A binder for this alpha/beta hydrolase from Bacteroidota has to settle on a surface made mostly of loops, where oily and aromatic side chains lie among charged ones. It must cover the oily patches without stranding a charge or a backbone hydrogen-bonding group. All structures and binding effects described here come from computer prediction, and none is measured at the bench.

The target sequence: MSFHFLTLPGLASSGPTHWQTIWEQQHPHRFHRIEQPNWDWPIRAEWVERVQDTIQKLQEPTILVAHSLGCTTVVHWAAEHYSPLVRGALLVAPADVEKSQRLSFINSFVPIPNAKLWFPSIVVASTDDRYVSLERAERFAENWGSEFVNIGTQGHINALSDLADWPDGKALLRRIGYLASLAYPVKHFD

The starting binder, 65 residues long: MTEEEVRDFARRIGRAYFKYNGPENVTREEAIDALAEYQNLDREGNPELYRAFIEAVDEVWDEER

Predicted starting complex, target first:
Amino acid sequence: MSFHFLTLPGLASSGPTHWQTIWEQQHPHRFHRIEQPNWDWPIRAEWVERVQDTIQKLQEPTILVAHSLGCTTVVHWAAEHYSPLVRGALLVAPADVEKSQRLSFINSFVPIPNAKLWFPSIVVASTDDRYVSLERAERFAENWGSEFVNIGTQGHINALSDLADWPDGKALLRRIGYLASLAYPVKHFD
Amino acid sequence: MTEEEVRDFARRIGRAYFKYNGPENVTREEAIDALAEYQNLDREGNPELYRAFIEAVDEVWDEER
């Protein structure tokens, strides 16, 4: 696999037992965690600019690996920016911020963009996620042009979902890598 | 969802809520409503979790006064 991976946690970042963190520990030369200015008080404009800056600094073909508010950040970034270095995205449990507007910083993430993503993507949802309904997550996938995957009763698909290193998630990431290779083929050299 | 998860959210994000809004500019009830809304947590649906959540918000509220 020739891609680098940029992990984008949601609110409060991802702790030591989160599947994102485990993947970073298993493959530290390929998985990079985005550095957000304030994990506890996200502001859309700041978080979006950090995505663009990080991709430009990395200078590698990259697949985005986002969870929760991180997914919302990816789609806002894609609506405002473009990079040929972004080759795909795994969008896990995208937060439905449009139902949470009393928490004032969430308002900067509203409205959630509905434009189709220019790179292959997979939205992963569970049936009992308190932050996004299955129906809402499926609609996100339709709007963004993503494949949609329902993984059953897995809560918010976080550290408390008991996924460990989440082998099925790794399989989905490999599928994104395959789709990206079809969309961005590399010339063969003799 | 566990009581530990609910308490951790309330403490960490509640503390940020009071810090960035200014504790003199918000009420305890406004903080409870905002944080509960984000978690889709209500008293009737999850009374045990709601109680744990309220206790954690109250701890942070008392710290920030």

At the outset, the binder's first helix lies against the target's Leu11, Ala12, Asp40 and Trp41, while its second meets the target's Arg102, Leu103 and Tyr131. Each candidate makes substitutions in the parent sequence, the best binder so far, and is compared with it.

The first candidate changes Tyr20 to Phe and Asn21 to Phe, and its predicted affinity declines sharply. In the parent, Tyr20 rests on the target's Trp41 and hydrogen-bonds to its Asn38, while Asn21 only grazes its Trp41 and Ser104. Phenylalanine cannot make that bond, which may matter, but no reliable binding arrangement emerges to test the idea.

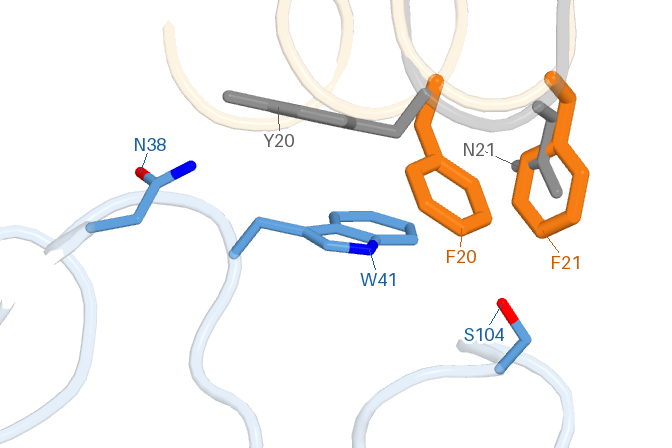
Tyr20 to Phe and Asn21 to Phe, overlaid on the parent's pose, with old side chains gray, new ones orange and the target's Asn38, Trp41 and Ser104 blue. Dashes in these pictures mark polar contacts in a single prediction; some don't hold up in repeat predictions, and the text doesn't count them.

With Asp33 to Leu and Leu35 to Phe, the computed binding verdict is much worse. These second-helix residues only brush the target's Arg102 and Leu103, respectively. Removing an acid near an arginine could cost attraction, and a larger ring could disturb the binder's own packing, but the candidate cannot be placed with confidence.

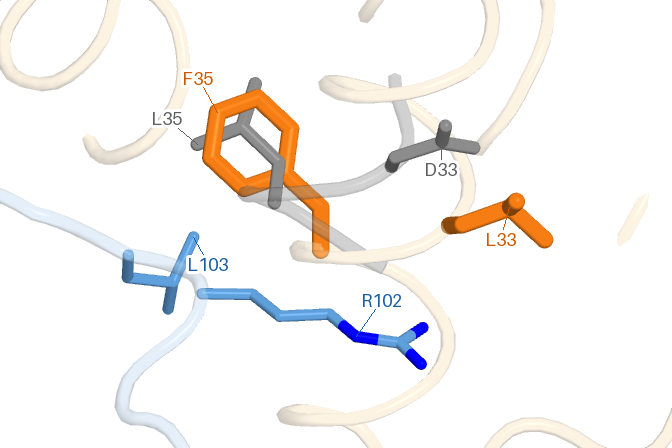
Asp33 to Leu and Leu35 to Phe beside the target's Arg102 and Leu103.

Carrying Phe9 to Tyr and Tyr38 to Phe, the modelled complex appears far less stable. The parent's Phe9 touches the target's Leu11, and Tyr38 nestles among the target's Leu11, Ser100, Leu103, Ile106 and Tyr131. One ring gains a hydroxyl and the other loses one. With no dependable pose, neither change can be singled out.

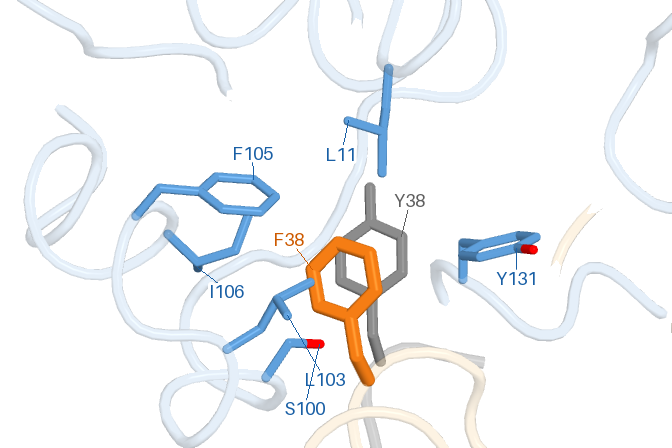
Tyr38 to Phe, overlaid on the parent's pose, among the target's Leu11, Ser100, Leu103, Phe105, Ile106 and Tyr131.

Tyr38 to Ile with Asn40 to Trp brings a decline in predicted affinity. A short, branched isoleucine probably cannot fill the tyrosine's space, and tryptophan adds bulk to a loop position lying against the target's Arg130. Both explanations are tentative, since the binder's placement is uncertain.

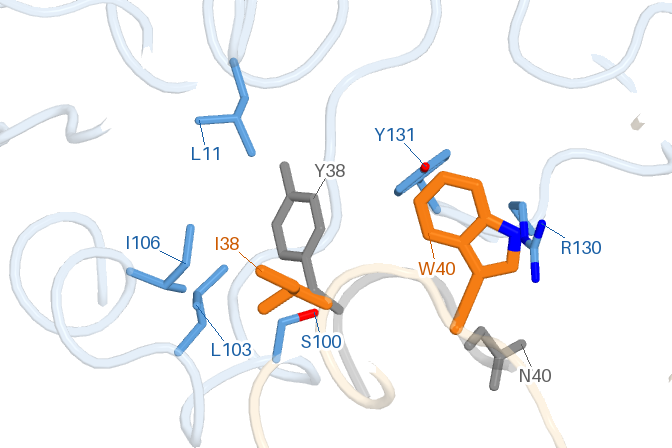
Tyr38 to Ile and Asn40 to Trp, overlaid on the parent's pose, with the target's Leu11, Ser100, Leu103, Ile106, Arg130 and Tyr131.

For Met1 to Trp and Ala34 to Tyr, binding is predicted to worsen greatly. Met1, at the binder's tip, lies on the target's Arg130, and Ala34 sits against the target's Arg102 and Leu103. An alanine already in contact may leave no room for a ring, though no trustworthy pose is available to show a clash.

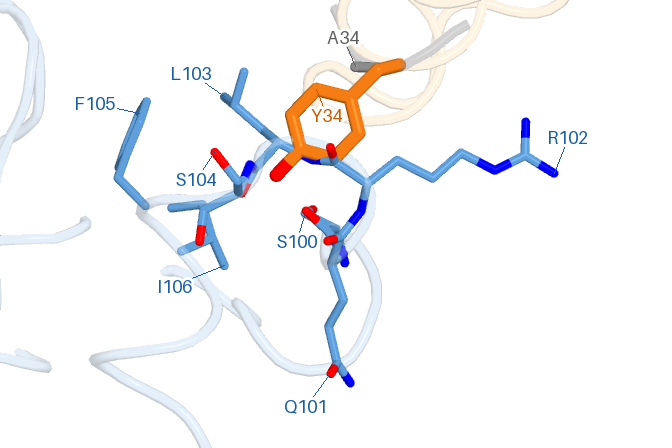
Ala34 to Tyr, overlaid on the parent's pose, beside target residues Ser100 through Ile106.

Carrying Ile13 to Leu and Asn46 to His, the modelled complex appears far more stable. In the first helix, Ile13 touches the target's Leu11 and Asp40; leucine keeps both and adds its Ala12 and Phe105. Leucine branches farther from the backbone, which may help it spread over this largely nonpolar patch. In a binder loop, His46 reaches the target's Leu160, whereas asparagine has no lasting contact.

The whole binder also shifts. Met1 leaves the target's Arg130 for its Ala159 and Leu160, forming a backbone-to-backbone hydrogen bond with Ala159. Phe9 comes away from the target's Leu11, and Glu5 trades the target's Leu160 for its Pro16 and Thr17. The credit belongs to the pair of substitutions, and both enter the parent sequence.

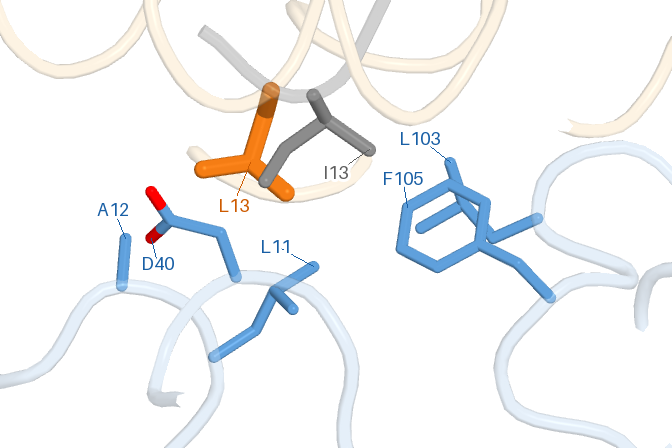
Ile13 to Leu with the target's Leu11, Ala12, Asp40, Leu103 and Phe105.

Next come Glu5 to Asp and Leu49 to Ile, with a steep fall in predicted affinity. Glu5 hydrogen-bonds to the target's Thr17, including its backbone, and rests against its Pro16. Aspartate, one carbon shorter, loses all this and merely skims the target's Leu160, suggesting that charge is not enough without reach. Position 49, in the third helix, loses its faint touch on that leucine. The binder shifts, gaining contacts through Glu4, Asp8 and Phe9 but giving up those of Met1.

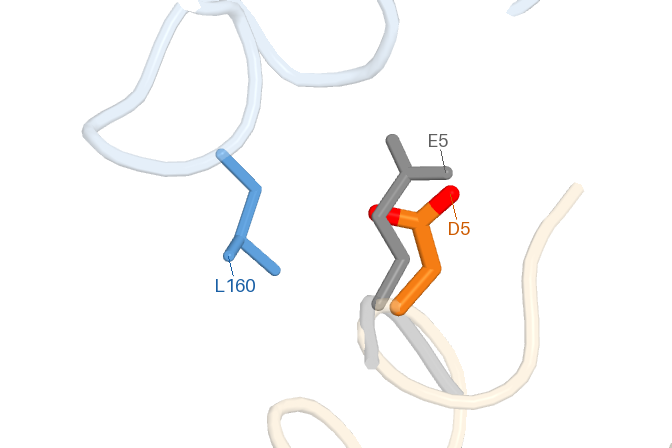
Glu5 to Asp near the target's Leu160, with the parent overlaid on the new pose.

With Leu13 to Val and His46 to Asn, computed binding is much worse. Of leucine's four target partners, valine keeps only Leu11, and Asn46 hardly reaches the target's Leu160. This supports the value of the Leu13 and His46 pair without separating them, so the parent keeps both.

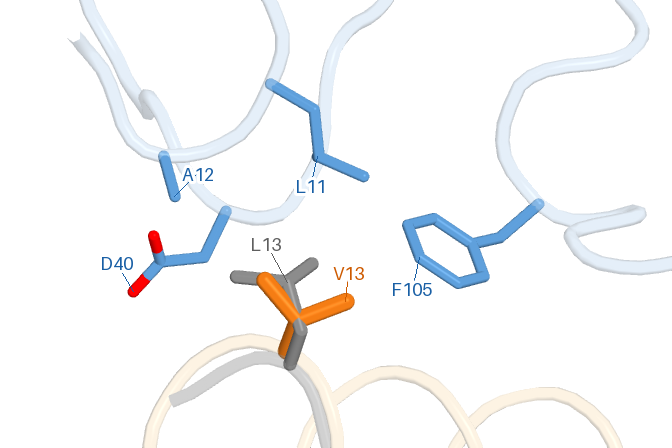
Leu13 to Val with the target's Leu11, Ala12, Asp40 and Phe105.

Carrying Ala16 to Val and Asp33 to Glu, the modelled complex appears more stable. In the current parent, Ala16 touches the target's Trp41 and Phe105, and valine extends this to its Asp40, plausibly filling spare room beside the rings. Asp33 now forms a salt bridge with the target's Arg102, which glutamate preserves. The binder's Tyr17 loses contact with the target's Phe105. Valine makes the visible gain, but neither substitution is tried alone, and both pass into the parent sequence.

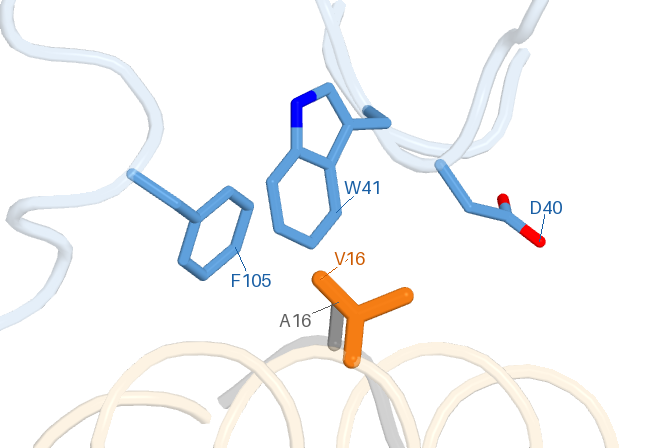
Ala16 to Val with the target's Asp40, Trp41 and Phe105.

Tyr17 to His with Tyr20 to Met lowers predicted affinity greatly. Position 17 still only grazes the target's Arg102 and Leu103, and Met20 keeps tyrosine's target partners, Trp41, Ser104 and Phe105. Elsewhere, the binder's Asp42 gains a salt bridge to the target's Arg130, while its Leu41 loses a backbone hydrogen bond to that residue. These contacts do not readily explain so large a drop.

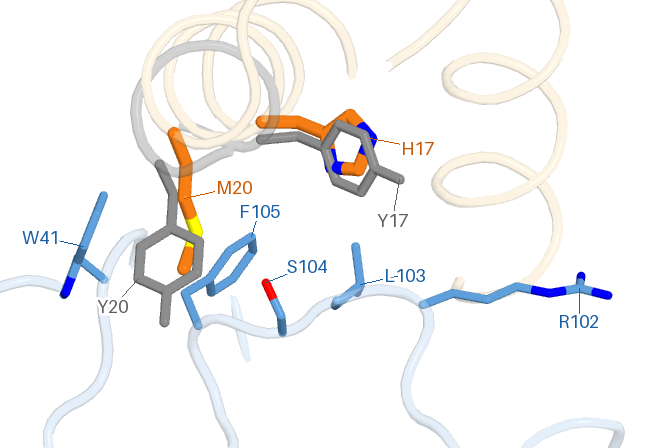
Tyr17 to His and Tyr20 to Met with the target's Trp41, Arg102, Leu103, Ser104 and Phe105.

For Arg12 to Ala and Tyr38 to Leu, the predicted verdict on binding is far worse. The parent's Arg12 forms a salt bridge with the target's Asp40 and a hydrogen bond to the backbone of the target's Ala12. Tyr38, in the present pose, hydrogen-bonds to the target's Ser68 and Leu11 backbone while lying against its Leu11, Leu103 and Tyr131. Neither replacement has a polar side chain for this work, a plausible reason why no convincing pose emerges.

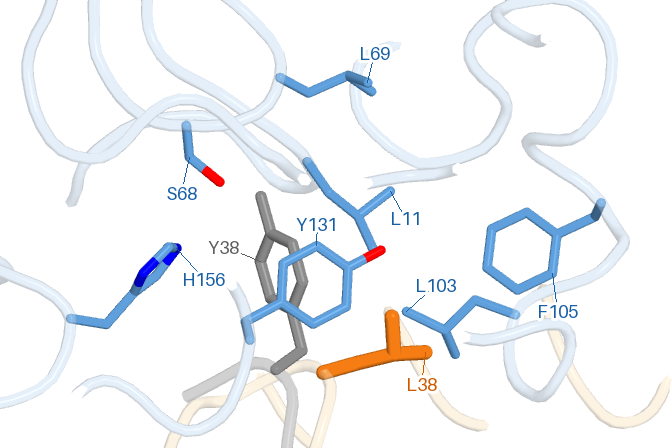
Tyr38 to Leu, overlaid on the parent's pose, among the target's Leu11, Ser68, Leu69, Leu103, Phe105, Tyr131 and His156.

Carrying Glu5 to Asp and His46 to Phe, the modelled complex appears much less stable. Aspartate again loses the target's Pro16 and Thr17. Phe46 makes no lasting contact with the target's Leu160, so an oilier ring does not guarantee better packing. The hydrogen bonds from Met1 to the target's Ala159 and from Arg12 to the target's Ala12 also disappear, as does Leu13's contact with that Ala12.

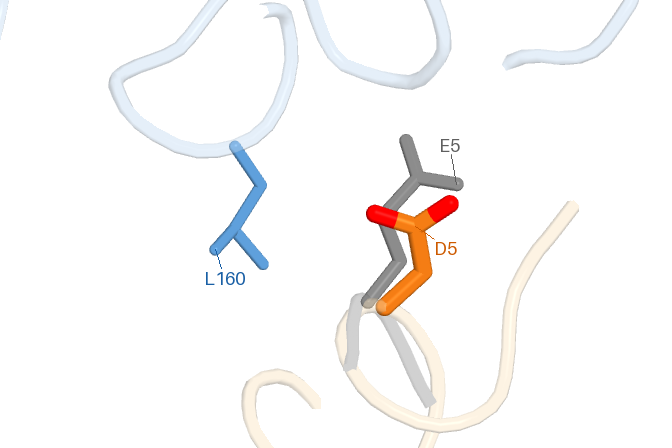
Glu5 to Asp near the target's Leu160, with the parent overlaid on the new pose.

Leu13 to Met with Leu35 to Phe gives a large decline in predicted affinity and no reliable pose. Flexible methionine may fit the target's Leu11, Ala12, Asp40 and Phe105 less snugly than leucine. However, Phe35, replacing a residue that just brushes the target's Leu103, also appears in an earlier poor candidate and could be responsible.

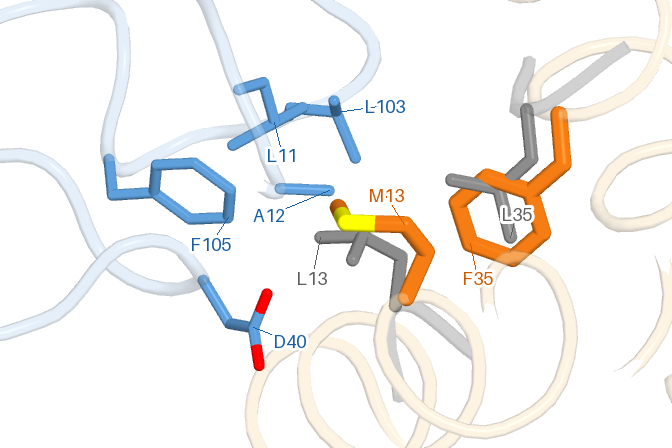
Leu13 to Met and Leu35 to Phe with the target's Leu11, Ala12, Asp40, Leu103 and Phe105.

With Phe9 to Trp and Asn40 to Gln, computed binding worsens markedly. The larger ring scarcely touches the target's Ala12, on which phenylalanine rests. Gln40 keeps asparagine's hydrogen bonds to the target's Asp128 and Arg130 backbone and adds packing on its Asp129 and Arg130. Glu33 also gains packing on the target's Arg102. Yet Leu13, Glu37 and Tyr38 lose their links to the target's Phe105, Arg130 and Ser68, respectively, suggesting that added bulk unsettles the fit elsewhere.

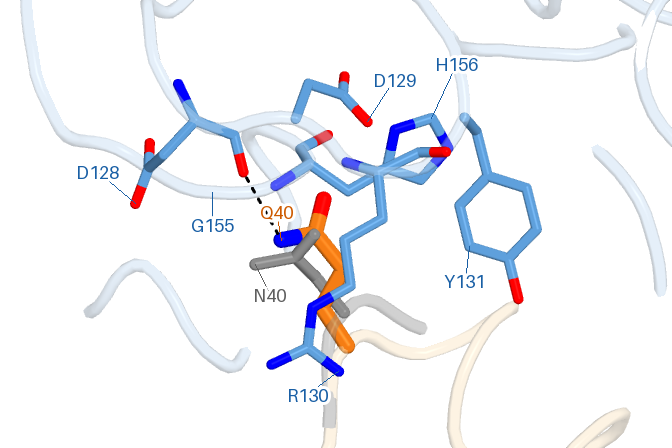
Asn40 to Gln with the target's Asp128, Asp129, Arg130, Tyr131, Gly155 and His156.

Carrying Glu5 to Asp and Leu41 to Glu, the modelled complex appears far less stable. The acid facing the target's Thr17 is again shortened. The parent's Leu41 bonds through its backbone to the target's Arg130 and lies on its Leu160, an unwelcoming neighbor for a charge. Either substitution could contribute, and the pose is too uncertain to decide.

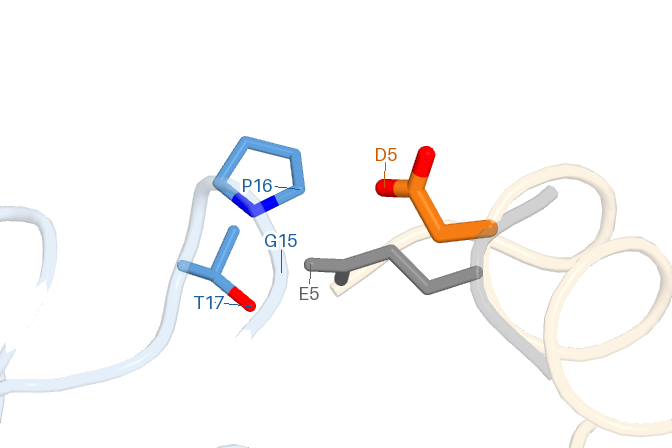
Glu5 to Asp, overlaid on the parent's pose, beside the target's Gly15, Pro16 and Thr17.

The best design overall combines Ile13 to Leu, Ala16 to Val, Asp33 to Glu and Asn46 to His. It is predicted to bind far better than the starting binder, with a confidently modelled interface.

Its sequence: MTEEEVRDFARRLGRVYFKYNGPENVTREEAIEALAEYQNLDREGHPELYRAFIEAVDEVWDEER

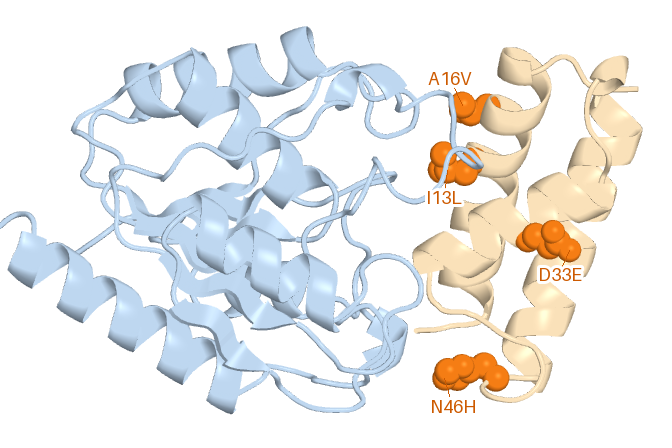
The whole final complex, with the target pale blue, the binder pale orange and side chains that differ from the start as orange spheres.

Bearing in mind that every substitution comes paired with another, the predictions favor medium-sized nonpolar side chains on the first helix: Leu13 over the target's Leu11, Ala12 and Phe105, and Val16 against its Trp41 and Phe105, with the binder's Phe9 and Tyr20 on either side. They favor tyrosine at binder position 38, where a ring packs and a hydroxyl can bond near the target's Ser68 and Leu11. Around this center, they favor long charged side chains: Glu5 for the target's Thr17, Arg12 for its Asp40 and Glu33 for its Arg102. The binder's Gln39 and Asn40 supply hydrogen bonds to the target's Asn158 and its Asp128 and Arg130 backbone, while Met1, Leu41 and His46 cover the target's Leu160.

The predictions argue against shortening the binder's Glu5, replacing Tyr20 or Tyr38, removing the charge at position 12 or adding one at 41. They also discourage extra bulk at binder positions 1, 9, 34, 35 and 40, and phenylalanine at 46.